Recognition of a Halomonas DUF3568 protein by an antibody Fv

The surface covered by this antibody Fv lay mainly along the C-terminal helical region of a DUF3568 family protein from Halomonas, and extended onto neighbouring strands and loops. It mixed exposed charges with nonpolar side chains. All structures and outcomes here were computed rather than measured, with changes in binding reflecting how a structure prediction model rated each variant's interface.

Target sequence: MRRWLLGFVLTVTLGGCASMAPPAPAEPATGNVPGSVVEVLDESMALLMESGYVIRHADADLGRVEAILGRWPGYRVRLEVQPAERGSRVEMTALRGGYPLPPDLLEPWLMTLRSRLGSGL

Starting Fv: VH: QVQLVQSGAEVKKPGASVKVSCKASGYTVTSYYMHWVRQAPGQGLEWMGRIDPSDGDTKYAPRLQDRVTMTRDTSTSTVYMELSSLRSEDTAVYYCARLELTGKKNKTVWGQGTTVTVSS VL: DVVMTQSPLSLPVTLGQPASISCKSSQSLYEEIAGTFLNWFQQRPGQSPRRLIYKVSNRDSGVPDRFSGSGSGTDFTLKISRVEAEDVGVYYCMQSLYFPLTFGQGTRLEIK

Here is the predicted structure of the unmutated complex.
Amino acid sequence: MRRWLLGFVLTVTLGGCASMAPPAPAEPATGNVPGSVVEVLDESMALLMESGYVIRHADADLGRVEAILGRWPGYRVRLEVQPAERGSRVEMTALRGGYPLPPDLLEPWLMTLRSRLGSGL
Amino acid sequence: QVQLVQSGAEVKKPGASVKVSCKASGYTVTSYYMHWVRQAPGQGLEWMGRIDPSDGDTKYAPRLQDRVTMTRDTSTSTVYMELSSLRSEDTAVYYCARLELTGKKNKTVWGQGTTVTVSS
Amino acid sequence: DVVMTQSPLSLPVTLGQPASISCKSSQSLYEEIAGTFLNWFQQRPGQSPRRLIYKVSNRDSGVPDRFSGSGSGTDFTLKISRVEAEDVGVYYCMQSLYFPLTFGQGTRLEIK
């Protein structure tokens, strides 16, 4: 009886805390870039790693990269890349200290990525 | 070689519109944003906005937003800037520019400038 | 809008001597995602502008090594270690982090 009741209370308490979802991502910044999905993912990872990010997830089939930077206040970046008529379409979101960055602040990064992909041509 | 060639000088009356062209050569125009920057006589540079030639997406400086329109024709590798309801303070040299710069091969490229004179 | 303030606005310099131009922004130009978005442009008399430096300290292709950029946050400097006659012109800083993109007022470098 006591072990079952303690198990129930702990499960409810842990279940409640463990079921809390992280904040929803902000509106993505979007842009068209030259290159295939694989080329864009490779260059995106290079640019992020040059800035000190650690790649957490990269999936060429989904066209996805996730990266983190542990330097305070903490940063998390997500890229989604899809084929487009003349290259690829990139969507980018980022969190700073757990708060979404506005998409206009991400455009300089996307402009940098586009320029790097164009310079290889 | 990479080059931006703009249309010729224009003289306009207040209240008219002007449309300046910028023809790109030597690179794929849809791979880079195109910016427009103007410079009044004896004054500094003012960013007007940019267009993505790949899909026509635009961002304009807020104080010009109601009067400026940027368009492109990818078949001729040409970008356009139109400014309406012209005033004397719009007298300037108008530049198109490829400003995206992150590597040794990605130099800035500026058009030669187009002088627009607004006088009554 | 981010205000970019340059000093001095007029800079007479003797050939072969150093020159230094200050640029201050009304808010930080640092974003950890991609770094600091401060650029320097040169406009020679009668010419279109050209970029000298991007992201604070990176010289563009073909820019002589006598040009250097430094700074962080809101305070930035362009230095010319030894001024040459071809350096005459107007120098602009520009921030490219916030919309609208904004330039400093310009610094006119002249040989005295």

Numbering is sequential along each chain. Binder residues are marked VH or VL, and all others belong to the target. Each round mutated the template, meaning the best design so far, beginning with the starting Fv.

Round 1 changed VL glutamate 31 to isoleucine, in CDR-L1, and predicted affinity was lower. The glutamate had formed a salt bridge with target Arg96, which a hydrocarbon side chain cannot do. The variant could not be placed reliably, so that explanation remained an inference.

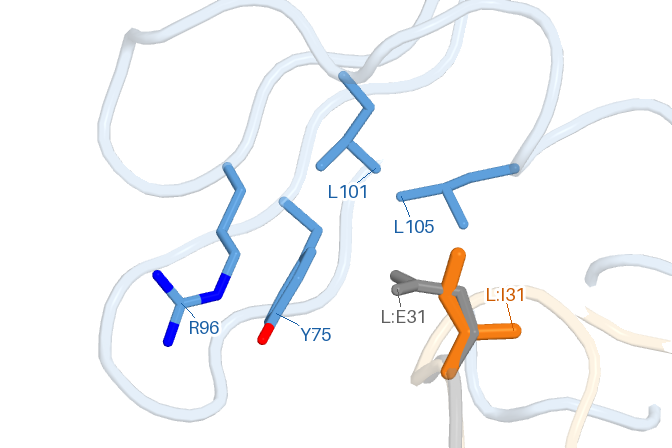
VL glutamate 31 to isoleucine, with the old side chain gray, the new one orange, and target Tyr75, Arg96, Leu101 and Leu105 blue. Only one of the repeated predictions is pictured each time, with dashes for its possible hydrogen bonds; the text goes by what most predictions agree on, which may be fewer bonds.

Round 2 combined VH threonine 102 to leucine with VH lysine 105 to arginine, both in CDR-H3, and ranked worse. The threonine had rested against Thr112, while the lysine grazed Ser119. No dependable model of the complex emerged, and neither mutation could be singled out.

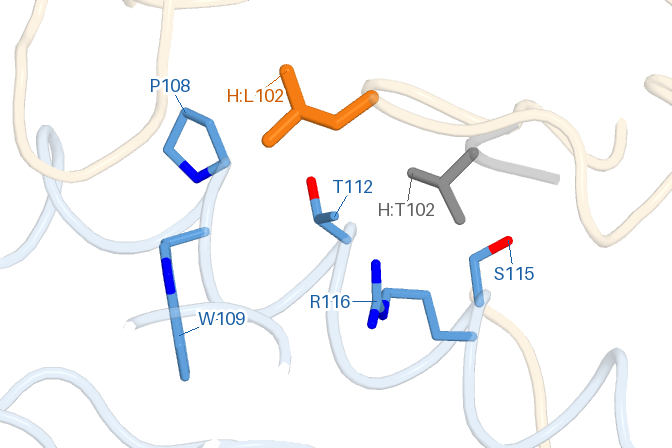
VH threonine 102 to leucine, near target Pro108, Trp109 and Thr112.

In round 3, VH aspartate 55 to histidine was predicted to be damaging. This CDR-H2 aspartate had hydrogen-bonded to Asn32 and paired with Arg89. The variant's placement was uncertain, but losing a negative charge beside the arginine was a plausible cause.

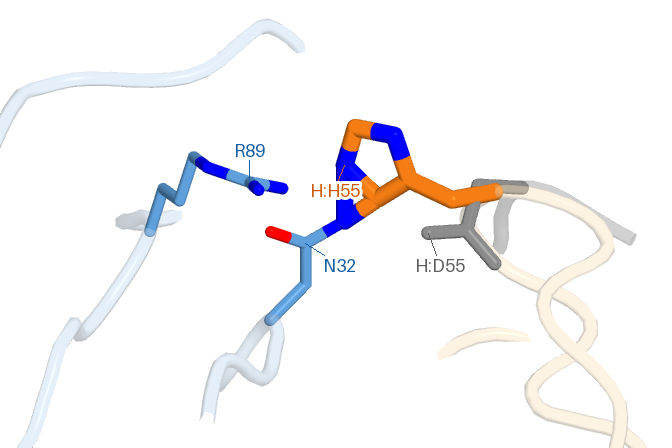
VH aspartate 55 to histidine, with target Asn32 and Arg89.

Round 4 changed VH glycine 103 to threonine, which ranked better and entered the template. The glycine had made no consistent contact, whereas the threonine brushed Thr112 and Ser115. Elsewhere, VL Ile33 gained contact with Val77, and VH Lys59 lost its salt bridge to Glu107. Such light contact explained little, although replacing a flexible glycine may have steadied CDR-H3.

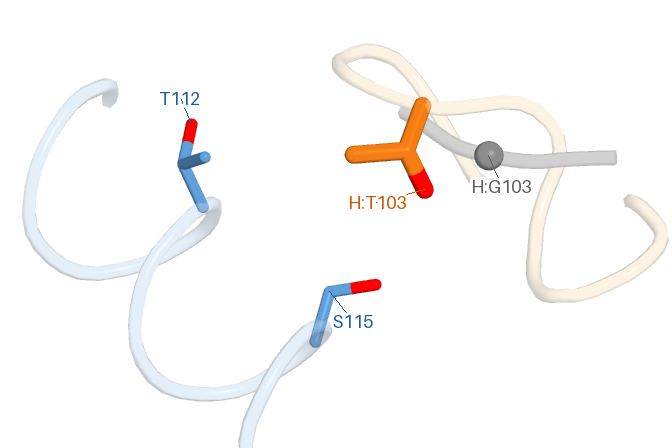
VH glycine 103 to threonine, beside target Thr112 and Ser115.

Round 5, VL isoleucine 33 to threonine, gave a far poorer predicted binder, with no trustworthy bound structure. The isoleucine had nestled among Tyr53, Val77, Met92 and Leu106. A smaller side chain bearing a hydroxyl probably suited this hydrophobic pocket badly.

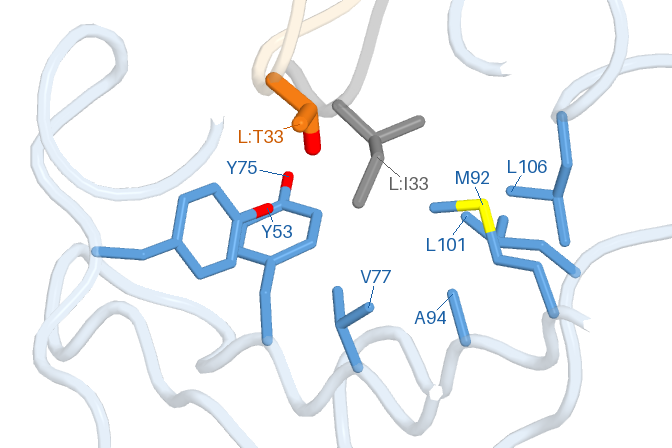
VL isoleucine 33 to threonine, among target Tyr53, Val77, Met92 and Leu106.

With VL glutamate 31 to valine in round 6, predicted affinity was far lower and the binding geometry unresolved. In this template the glutamate only skimmed Tyr75, Arg96, Leu101 and Leu105, so its contacts did not explain the size of the loss. As in round 1, removing an acid near Arg96 may have mattered.

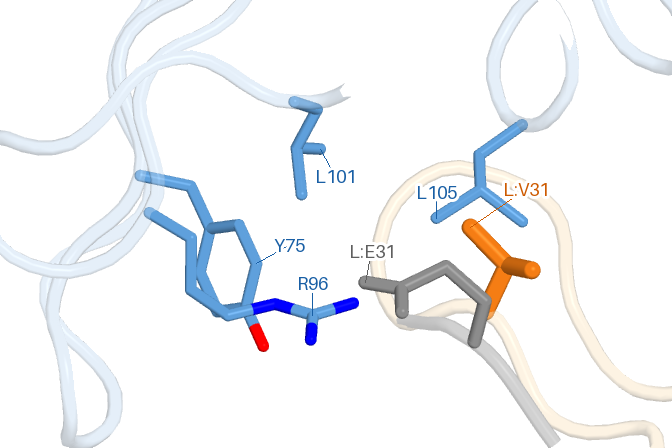
VL glutamate 31 to valine, near target Tyr75, Arg96 and Leu101.

Round 7 changed VL isoleucine 33 to methionine and ranked worse. Methionine kept the contacts with Tyr53, Val77, Met92 and Leu106 and also reached Trp109. Wider contact therefore brought no benefit, perhaps because a flexible chain costs more to immobilize than a branched one.

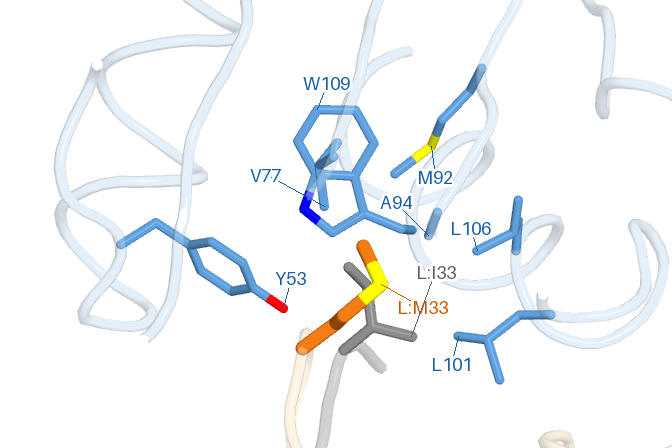
VL isoleucine 33 to methionine, among target Tyr53, Met92, Leu106 and Trp109.

Round 8 paired VH asparagine 106 to threonine with VL isoleucine 33 to valine, giving a poorer predicted binder. The asparagine's hydrogen bonds to Ser115 and Ser119 gave way to glancing contact. The valine kept Leu106 and met Tyr75, but no longer lay against Tyr53, Val77 or Met92. Either loss could have been responsible.

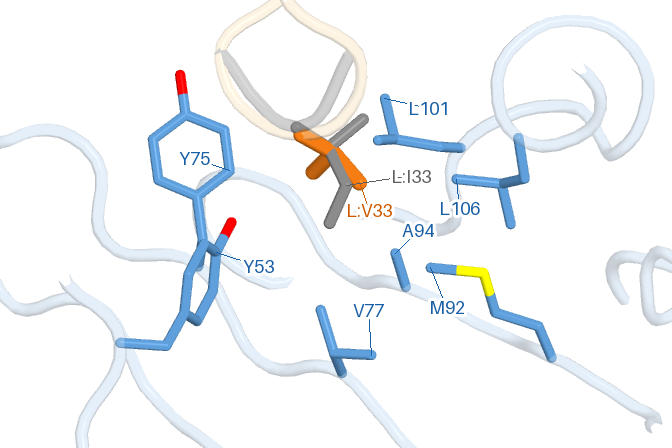
VL isoleucine 33 to valine, among target Tyr53, Tyr75, Met92 and Leu106.

In round 9, VL phenylalanine 37 to glutamine was predicted to be highly advantageous, and it was carried forward. Both side chains lay against Pro108, so the local contact did not account for the gain. Elsewhere, VH Thr102 reached Pro108 and VL Glu31 recovered its salt bridge with Arg96, while VH Asn106 lost its bond to the Ser115 backbone and VL Ile33 left Val77. A slimmer, polar residue in CDR-L1 may have let the loops settle differently around the helix.

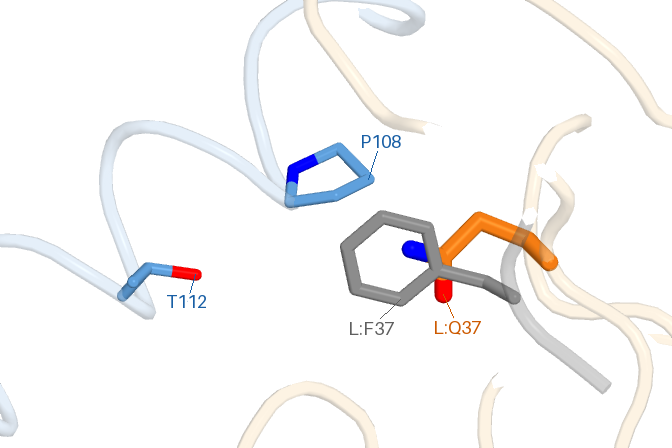
VL phenylalanine 37 to glutamine, beside target Pro108 and Thr112.

Round 10 introduced VH lysine 105 to arginine together with VL glutamate 31 to aspartate, and the pair ranked far worse. The lysine had hydrogen-bonded to the backbone of Ser115 and Arg116, and the glutamate had paired with Arg96 while leaning on Leu101. Although both mutations conserved charge, the variant found no convincing position on the target.

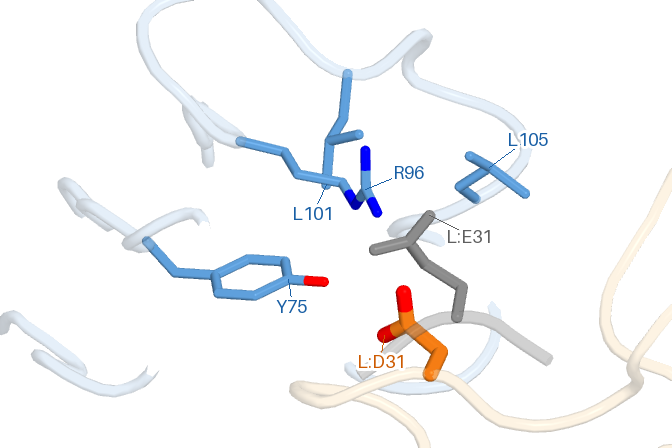
VL glutamate 31 to aspartate, near target Arg96 and Leu101.

Round 11 tested VL glutamate 31 to aspartate alone, and predicted affinity was again far lower, with the complex poorly defined. This mutation was thus sufficient for a loss like the preceding one. Aspartate is one methylene shorter, which suggested that the position needed reach toward Arg96 as well as charge.

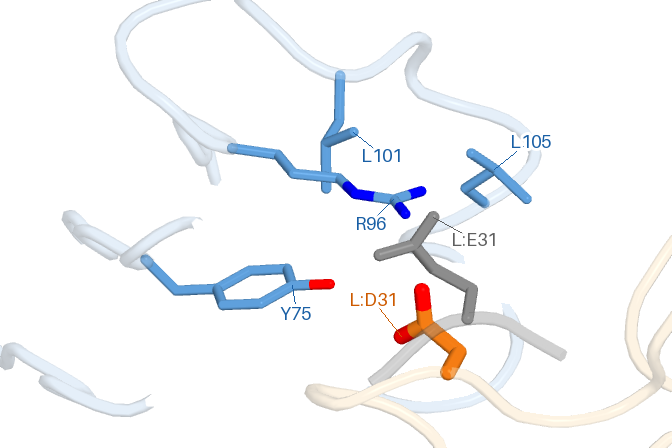
VL glutamate 31 to aspartate, with target Tyr75, Arg96, Leu101 and Leu105.

Round 12 joined VH tyrosine 32 to phenylalanine, in CDR-H1, with VH lysine 59 to serine, in CDR-H2, and was predicted to be severely damaging. The tyrosine had only grazed Arg114, whereas the lysine had formed a salt bridge with Asp104. Loss of that bridge seemed the likelier cause, but the mutations were not separated and the variant's structure was unreliable.

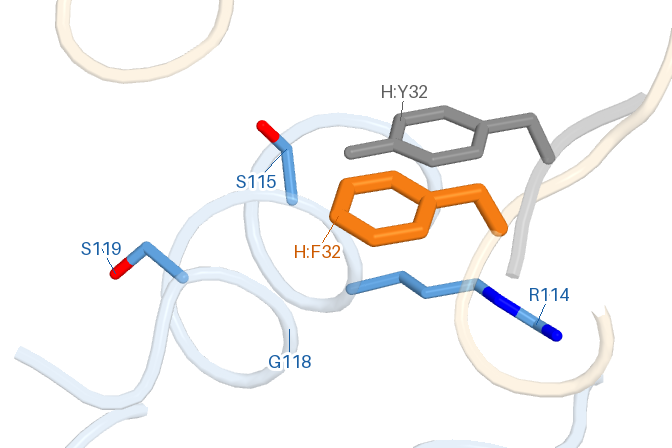
VH tyrosine 32 to phenylalanine, near target Arg114, Ser115 and Gly118.

Round 13 combined VH tyrosine 32 to valine with VH asparagine 106 to tyrosine, yielding a better predicted binder that became the template. The valine, like its predecessor, hardly met Arg114. Where the asparagine had hydrogen-bonded to Ser115, the new tyrosine spread over Ser115, Gly120 and Leu121 and bonded to the Ser119 backbone. VH Lys105 also settled against Ser115. Fuller coverage of the target's C-terminal tail was a reasonable explanation, though neither mutation was tested alone.

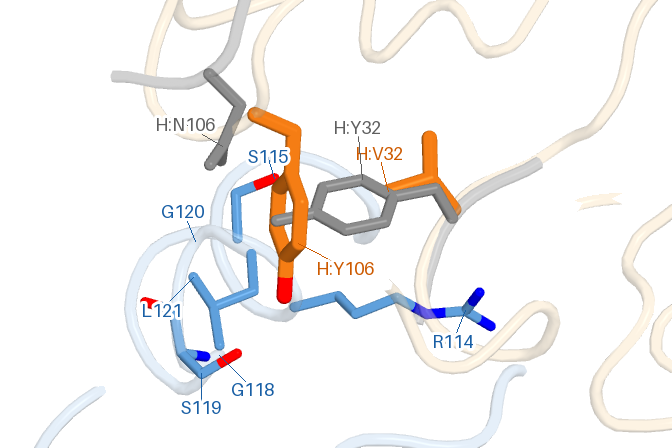
VH asparagine 106 to tyrosine and VH tyrosine 32 to valine, with target Arg114, Ser115, Ser119, Gly120 and Leu121.

In round 14, VH threonine 103 to aspartate and VH lysine 105 to arginine were predicted to be tolerated, ranking about level with the template, which was retained. The threonine's packing against Thr112 was replaced by a faint touch on Ser115. The arginine preserved the lysine's contacts with Ser115, Gly118 and Gly120, losing only the bond to the Arg116 backbone. Either long, basic side chain appeared able to serve there.

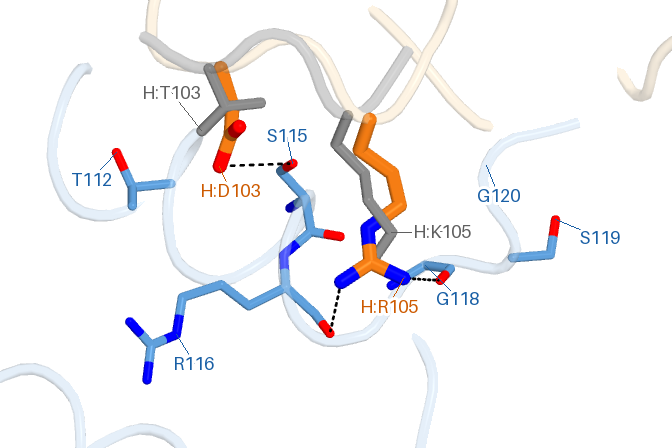
VH lysine 105 to arginine and VH threonine 103 to aspartate, with target Thr112, Ser115, Arg116 and Gly118.

Round 15 changed VH tyrosine 33 to arginine and VH arginine 50 to leucine, and ranked far worse. Both original residues had converged on Glu107, the arginine through a salt bridge and the tyrosine through a hydrogen bond, with its ring also covering Met111. No credible bound arrangement remained, probably because this cluster had been dismantled.

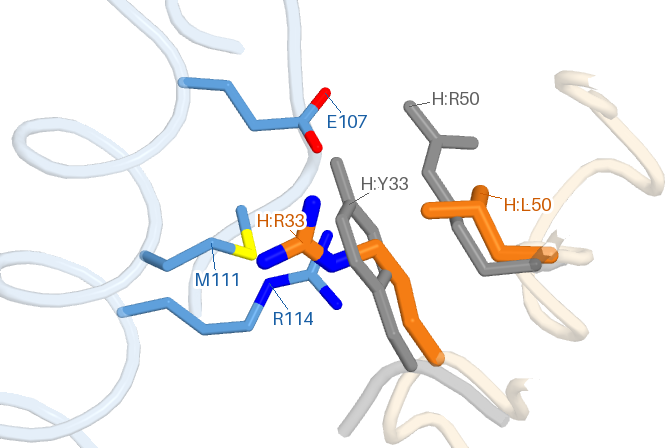
VH tyrosine 33 to arginine and VH arginine 50 to leucine, with target Glu107, Met111 and Arg114.

Round 16, VL phenylalanine 99 to asparagine in CDR-L3, left predicted affinity essentially unchanged and was not adopted. The ring had lain against Asp104 and Glu107, while the asparagine scarcely reached Asp104. VH Lys59 regained its bridge to Glu107, and VL Ile33 lost contact with Leu106. An aromatic ring may have contributed little on this acidic patch, or the shifts may have cancelled.

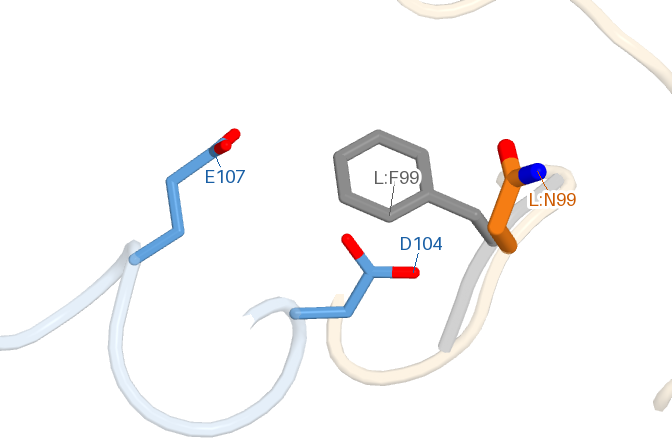
VL phenylalanine 99 to asparagine, beside target Asp104 and Glu107.

Round 17 paired VH threonine 102 to tryptophan with VL glutamate 32 to leucine, and predicted affinity was lower. The tryptophan kept Pro108 and added Met111, but lacked the threonine's hydrogen bond to Thr112. The leucine lay against Tyr53, Leu69 and Tyr75, without the glutamate's hydrogen bond to Tyr53 or salt bridge to Arg71. Farther away, VH Ser31 met Ser119, VH Ser54 exchanged its bond to Asn32 for contact with Leu121, and VH Asp55 parted from Arg89. The added packing apparently did not repay the lost polar interactions.

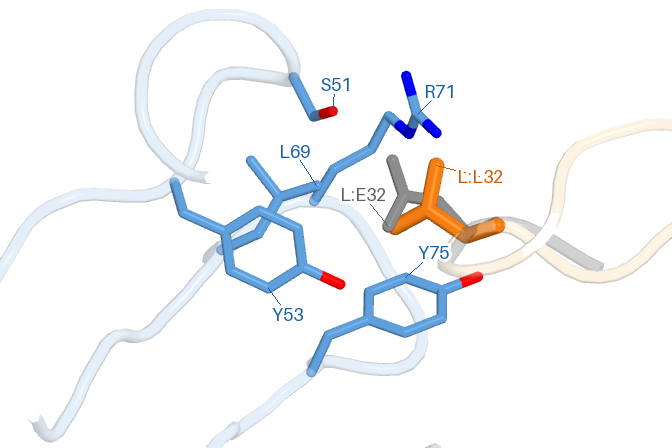
VL glutamate 32 to leucine, among target Tyr53, Leu69, Arg71 and Tyr75.

The best design was the template from round 13. It carried VH tyrosine 32 to valine, VH glycine 103 to threonine, VH asparagine 106 to tyrosine and VL phenylalanine 37 to glutamine. It ranked far better than the starting Fv, and its interface was modelled with confidence.

Final Fv: VH: QVQLVQSGAEVKKPGASVKVSCKASGYTVTSVYMHWVRQAPGQGLEWMGRIDPSDGDTKYAPRLQDRVTMTRDTSTSTVYMELSSLRSEDTAVYYCARLELTTKKYKTVWGQGTTVTVSS VL: DVVMTQSPLSLPVTLGQPASISCKSSQSLYEEIAGTQLNWFQQRPGQSPRRLIYKVSNRDSGVPDRFSGSGSGTDFTLKISRVEAEDVGVYYCMQSLYFPLTFGQGTRLEIK

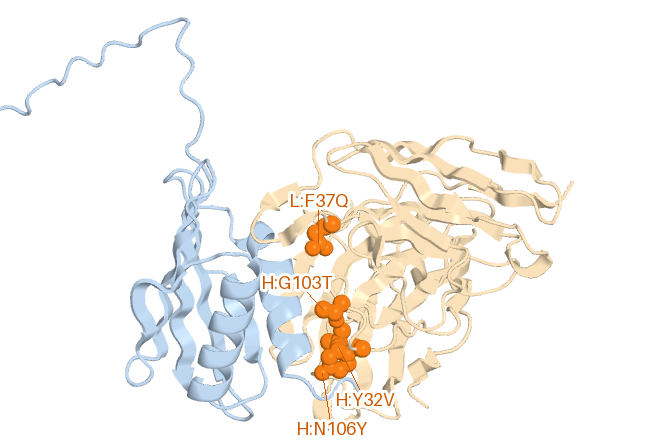
The whole final complex, with the target pale blue, the binder pale orange, and side chains that differ from the start as orange spheres.

For this target, the predictions favored a closely fitted CDR-L1: glutamate at VL 31 to reach Arg96, isoleucine at VL 33 for the hydrophobic pocket, and glutamine rather than phenylalanine at VL 37 beside Pro108. They also favored VH Asp55 opposite Arg89 and threonine over glycine at VH 103. Paired mutations gave less direct support for VH Tyr33 and VH Arg50 around Glu107, VH Lys59 at Asp104, VL Glu32 at Arg71, a small polar residue at VH 102, and tyrosine at VH 106 on the C-terminal tail. VL 99 had some latitude, and VH 105 appeared to accept either lysine or arginine. The predictions argued against removing or shortening the partners of the target's charged residues, altering the size or polarity of the pocket isoleucine, and trading polar interactions for hydrophobic bulk.